A binder for this site on a bacterial DUF4440 domain-containing protein faced a mixed chemical problem: it had to cover aliphatic side chains and proline rings, many on loops, while accommodating the charged and polar groups around them. All structures and binding effects described here were predicted, and none was measured.

The target sequence was: MNQLARLFAALVLSPLFGVSLSSASCAQGAPGGAAEETIVRALDEEERQAVLAGDTAALEGLWSEALIVNNPQSRVSVSRGDVLDLVKRGLIRYATFERRVEEVRRNGDVVVVMGTESVVPAGDAPLAGQTVQRRFTNVWMKEEGTWRMIARHANVVPSN

The starting design, a 64-residue minibinder, was: MDLSKFEKIELSEADPDLLEALFIMGVPINGGEEPFKFKDRYIAFVEEDGEIVVYTVPVKDLQQ

The predicted pose of the binder on its target:
Amino acid sequence: MNQLARLFAALVLSPLFGVSLSSASCAQGAPGGAAEETIVRALDEEERQAVLAGDTAALEGLWSEALIVNNPQSRVSVSRGDVLDLVKRGLIRYATFERRVEEVRRNGDVVVVMGTESVVPAGDAPLAGQTVQRRFTNVWMKEEGTWRMIARHANVVPSN
Amino acid sequence: MDLSKFEKIELSEADPDLLEALFIMGVPINGGEEPFKFKDRYIAFVEEDGEIVVYTVPVKDLQQ
Repeated sequence: MNQLARLFAALVLSPLFGVSLSSASCAQGAPGGAAEETIVRALDEEERQAVLAGDTAALEGLWSEALIVNNPQSRVSVSRGDVLDLVKRGLIRYATFERRVEEVRRNGDVVVVMGTESVVPAGDAPLAGQTVQRRFTNVWMKEEGTWRMIARHANVVPSN
Repeated sequence: MDLSKFEKIELSEADPDLLEALFIMGVPINGGEEPFKFKDRYIAFVEEDGEIVVYTVPVKDLQQ
């Protein structure tokens, strides 16, 4: 009689803790945020190269039809068509174009890229031969599975 | 800078290509910028009475 009651307690020593540790490992976050950030950062660099090259065909693929570029002087945003026209005519043209990305931040179907740029305009562009130091914000949006730039702002910063 | 040889025009009369290219490049028009060449002209932006005006002269007229 006494042995059966104490032998029943020995069945409790079969631990199943190993299963719990496997479940915790599976709860790690999805890598999709890092993958999308990497994709947009590569497209942002491709856009820099296309601008430097004056490659309007590449820019048509990178810039949304709804692209707006902020106008620091007044009300009017500049459209994709307007920027493409100036690039074709050599009025936006750089001898050098450096971009330093400082922030890449995703929020849903939007990625914001921020940092600094240093350009030297060339040829018939205004300020040709002068260094223009600026900060920028590029806003990228996923449209039908493709990331395109939908908005840009840049402003000159003082040289010290 | 000596603007005595420059012609003064309103900002709305400036070459629209110049203004649009400067805006896209992120260059504000605040006045007090150094004169620069654009096409065949020197250009300077000057603040007068809270407004920006443009001083301009053909390059050929300044190099005499």

The binder's first helix lay against target Val78, Leu86, Ile92 and Pro126. The following loop reached target Gln73 and Val156, and the second strand met target Pro126 and Leu127. Each variant was made from the template, meaning the best design so far.

Taken on its own, F38Y appeared to favor predicted binding strongly. In the binder's second strand, phenylalanine had touched target Leu91 and Pro126, whereas tyrosine touched only Pro126. However, binder Lys37 gained a backbone hydrogen bond with target Leu127, and binder Lys39 met target Asp124. The added hydroxyl may have settled the strand closer to this target loop. The variant became the template.

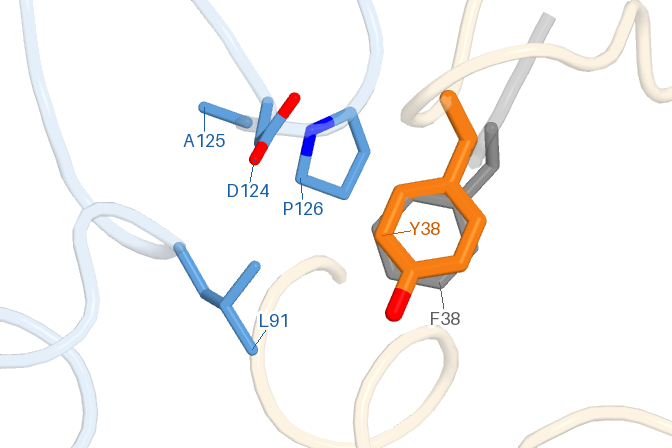
F38Y is shown near target Leu91, Asp124 and Pro126, with the old side chain gray, the new one orange and target residues blue. Each close-up shows one of several predicted models, with close polar atoms joined by dashes; the text goes by what most predictions agree on, which may be fewer bonds.

Predicted binding strength for the M25L variant was far lower than for the template. At the end of the binder helix, leucine kept methionine's contact with target Tyr94 and backbone hydrogen bond to Arg134, but traded Pro126 for Pro121, Leu127 and Val132. Binder Val27 meanwhile lost target Leu127. Despite its new neighbors, branched leucine probably fitted less comfortably than flexible methionine, which was retained.

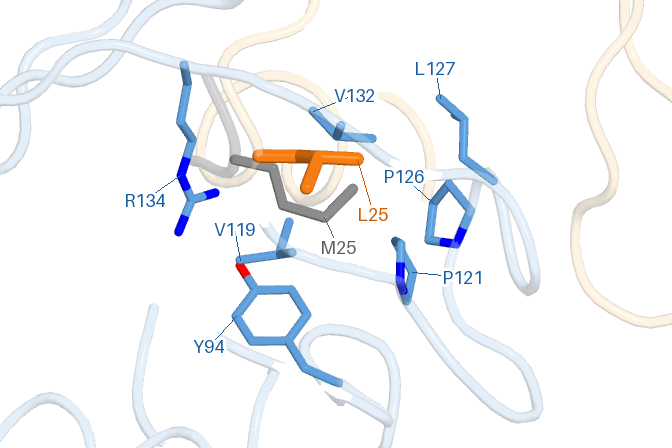
M25L is shown among target Tyr94, Pro121, Leu127 and Arg134.

In the E20L variant, modelled recognition of the target was much poorer than in the template. Glu20 of the binder helix had rested on target Leu86, close to the like charge of Asp82. Leucine should have removed that repulsion, yet the variant could not be placed reliably on the target. The contacts did not explain this result, and the template stood.

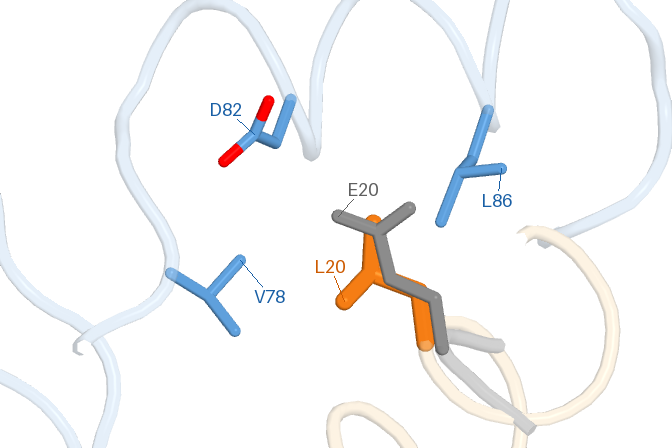
E20L is shown beside target Val78, Asp82 and Leu86.

Versus the template, the G26L/I29M variant was predicted to be much the weaker binder. In the binder loop, the backbones of Gly26 and Ile29 had hydrogen-bonded to target Val156 and Gln73, respectively; afterward, no dependable bound structure emerged. Glycine allows backbone angles that leucine resists, so the loop may have been distorted, although neither change was tested alone. Both were discarded.

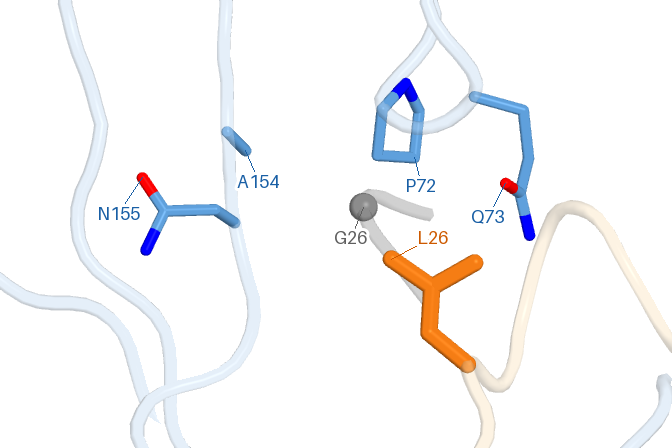
G26L is shown near target Pro72, Gln73, Ala154 and Asn155, with the variant laid onto the template's pose.

Once F23E was made, the computed interaction with the target was strengthened. Phenylalanine on the binder helix had lain against target Asn71, Pro72 and Gln73. Glutamate kept only Asn71, and binder Met25 also lost target Pro126. A carboxylate plausibly suited this polar patch, near target Arg75, better than a hydrophobic ring did. The change joined F38Y in the template.

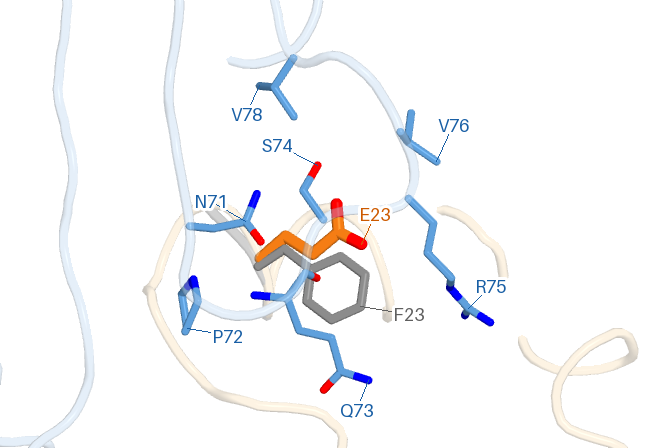
F23E is shown with target Asn71, Pro72, Gln73 and Arg75.

The predicted affinity conferred by M25L, now in the F23E background, trailed that of the template. Methionine had touched target Ile92 and Pro121; leucine again met Tyr94, Pro121, Leu127 and Val132, and binder Val27 again lost target Leu127. The repetition suggested that leucine disturbed the packing of the adjoining loop. Methionine stayed.

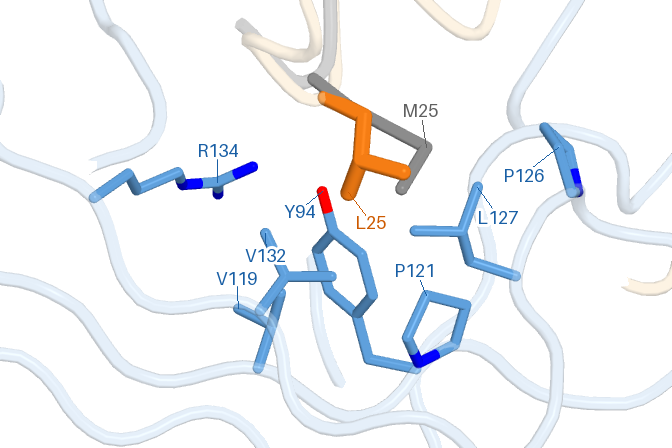
M25L is shown with target Tyr94, Pro121, Leu127 and Val132.

By itself, V27G appeared to disfavor predicted binding strongly. Val27 in the binder loop had bridged target Leu127 and Val156, and without its side chain the binding arrangement became uncertain. Glycine probably both removed a hydrophobic bridge and loosened the loop. The change was dropped.

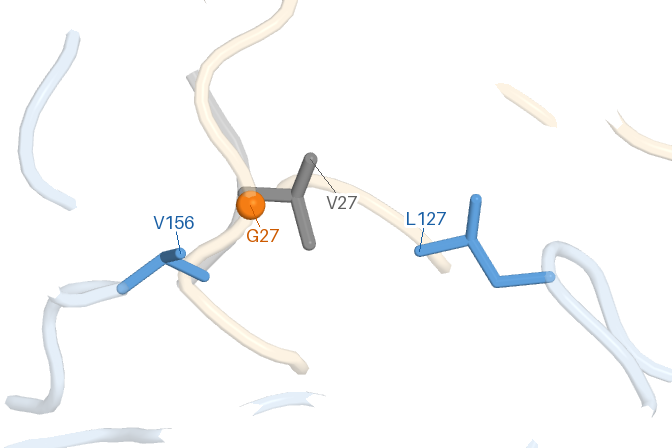
V27G is shown with target Leu127 and Val156.

Computed binding strength for the I24V variant seemed about level with that of the template. Ile24 on the binder helix had contacted target Val78, Val83 and Ile92. Valine, one carbon smaller but also branched and nonpolar, kept these and added Leu86. The patch apparently accepted either shape, and the template kept isoleucine.

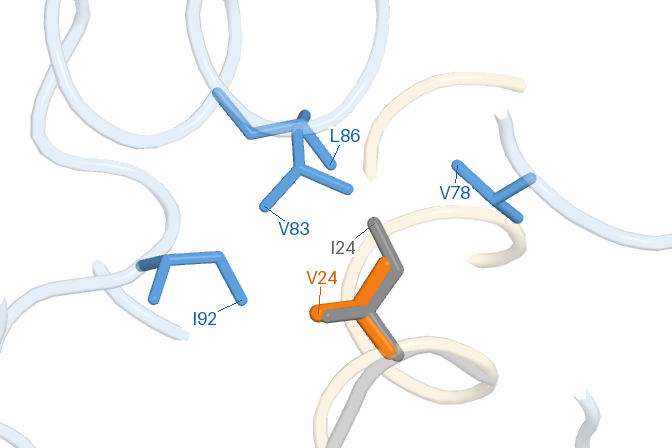
I24V is shown among target Val78, Val83, Leu86 and Ile92.

In the L22M variant, predicted recognition was poorer than in the template. Both side chains reached target Pro126 from the binder helix, but their neighbors shifted: binder Met25 exchanged target Ile92 and Pro121 for Tyr94 and Pro126, and binder Val27 lost target Leu127. Leucine may therefore have helped position the surrounding side chains, and it was kept.

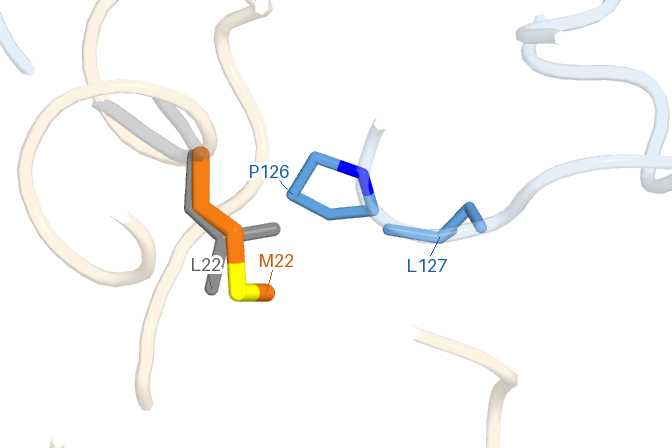
L22M is shown beside target Pro126 and Leu127.

Against the template, the F36Y/K39A variant was expected to be the weaker binder by a wide margin. Phe36 in the binder's second strand had covered target Pro126 and Leu127, while Lys39, in the next loop, had touched target Asp124 and shared a backbone hydrogen bond with it. The variant gave no trustworthy complex. A buried hydroxyl or the loss of lysine beside an aspartate could have been responsible, and neither change was carried forward.

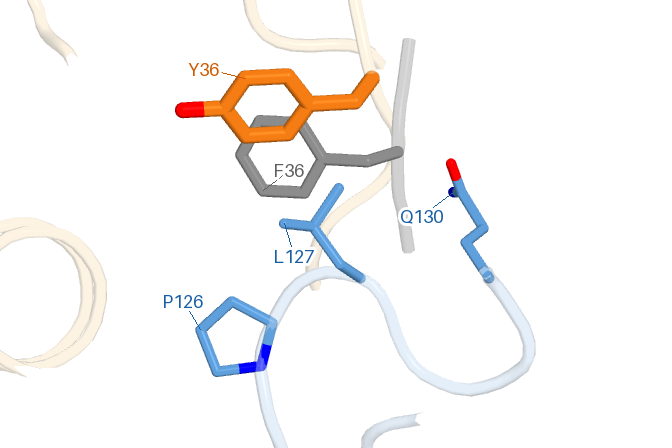
F36Y is shown near target Pro126, Leu127 and Gln130.

Once A21S/I24V was made, the modelled interaction was preserved roughly as in the template. On the binder helix, serine kept alanine's contact with target Pro126, touched Leu91 and hydrogen-bonded to its backbone. Val24 traded target Val78 for Leu86, and binder Met25 lost target Pro121. Since I24V alone had been about neutral, the new hydrogen bond probably did little more than repay the cost of taking a hydroxyl out of water. The template was unchanged.

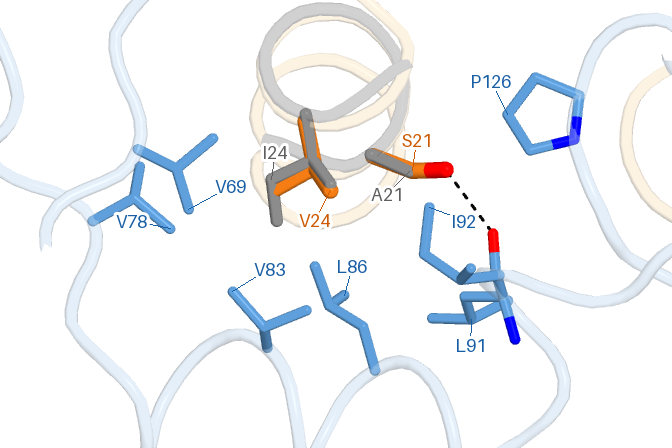
A21S/I24V is shown with target Val83, Leu86, Leu91, Ile92 and Pro126.

The predicted affinity conferred by E20L/N30V exceeded that of the template. Binder Leu20 lay against target Val78 as well as Leu86, with no like charge facing Asp82, and binder Glu23 gained target Gln73. Position 30, in the binder loop, made no steady target contact before or after. Leucine suited these nonpolar neighbors, but E20L had earlier fared badly, so its effect apparently depended on N30V, on the intervening F23E, or on both. Neither new change could take the credit alone, and both entered the template.

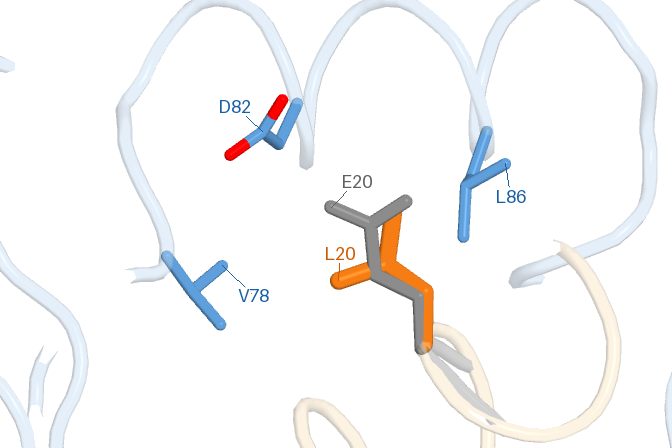
E20L is shown with target Val78, Asp82 and Leu86.

Taken alone, L18R appeared to disfavor computed binding sharply. Leu18 of the binder helix had rested on target Pro126, and with arginine no convincing bound arrangement was found. A proline ring offers a charged group no partner, which may explain the result. Leucine remained.

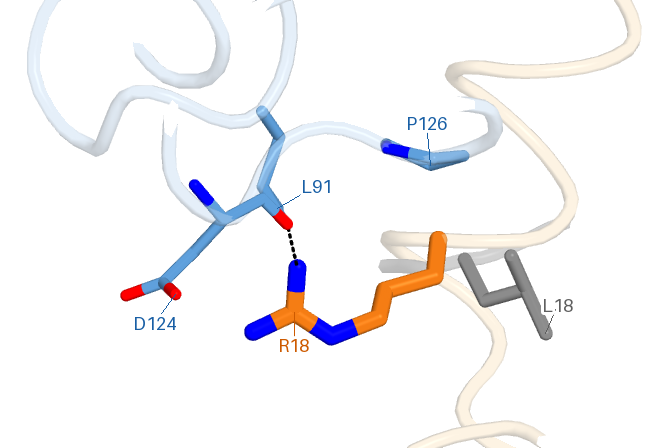
L18R is shown near target Leu91, Asp124 and Pro126.

Modelled binding strength for the Y38V variant was far below that of the template. Valine still reached target Pro126 from the binder strand, but the interface shifted elsewhere. Although some contacts formed, binder Asp17 lost target Leu91, Met25 lost target Ile92, and Glu23 lost a salt bridge to target Arg75 present in this template. The large aromatic side chain probably helped seat the whole binder, and it was retained.

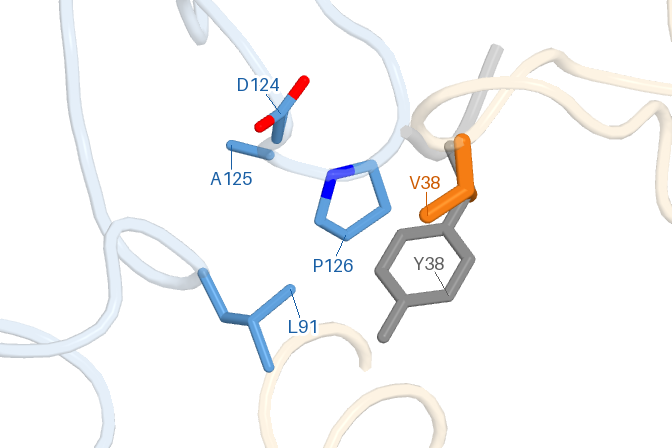
Y38V is shown beside target Leu91, Asp124 and Pro126.

In the L22R variant, predicted recognition was far poorer than in the template. Binder Leu22 had touched target Pro126, whereas the arginine variant had no well-defined position on the target. Together with the milder setback for methionine, this suggested that the helix needed both leucine's shape and its nonpolar character here. The change was set aside.

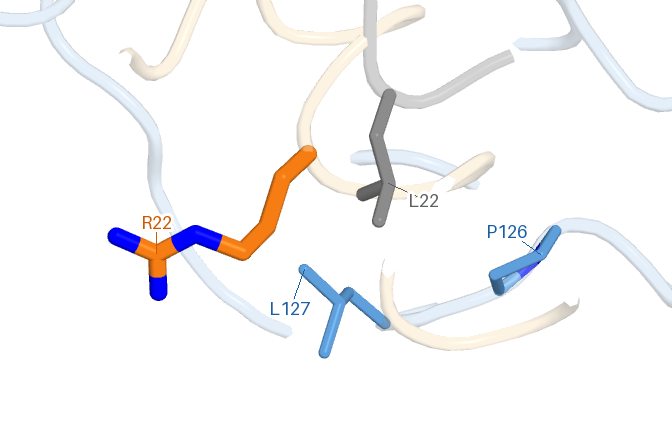
L22R is shown with target Pro126 and Leu127.

Versus the template, the E23H variant was predicted to be the weaker binder. Glu23 on the binder helix had touched target Asn71 and Gln73 and paired with Arg75. Histidine instead hydrogen-bonded to target Asn70 and Asn71 and lay against Pro72 and Val78, while binder Pro28 lost target Pro72. These new contacts apparently did not compensate for the lost salt bridge, and glutamate stayed.

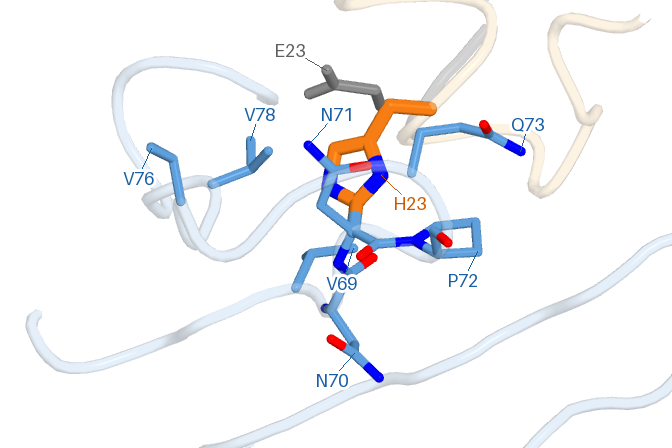
E23H is shown among target Asn70, Asn71, Pro72 and Val78.

The best design overall carried E20L/F23E/N30V/F38Y. It was predicted to bind far better than the starting design, and its interface was modelled with confidence.

Its sequence was: MDLSKFEKIELSEADPDLLLALEIMGVPIVGGEEPFKYKDRYIAFVEEDGEIVVYTVPVKDLQQ

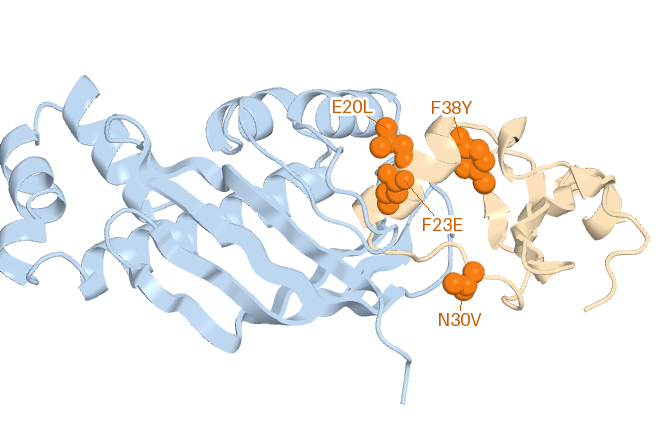
The whole final complex is shown with the target pale blue, the binder pale orange and the side chains of E20L/F23E/N30V/F38Y as orange spheres.

The predictions favored a binder that surrounded target Pro126 and Leu127 with nonpolar surface: leucines at binder positions 18 and 22, flexible methionine at 25, valine at 27 and aromatic rings at 36 and 38. Tyrosine was preferred at 38, where it came with backbone hydrogen bonding between the strand and the target loop. Binder position 24 accepted isoleucine or valine against target Val83 and Ile92, and position 21 accepted a small residue, either alanine or, alongside Val24, serine.

At the polar edge, the favored design paired binder Glu23 with target Arg75 and kept the salt bridge from binder Asp17, which was never varied, to target Arg89. Binder Leu20 was favored only in the company of Glu23 and Val30. The predictions argued against arginine at binder positions 18 or 22, methionine at 22, phenylalanine or histidine at 23, leucine at 25, glycine at 27 and valine at 38. They also disfavored the pairs G26L/I29M and F36Y/K39A, each of which altered a segment whose backbone was hydrogen-bonded to the target.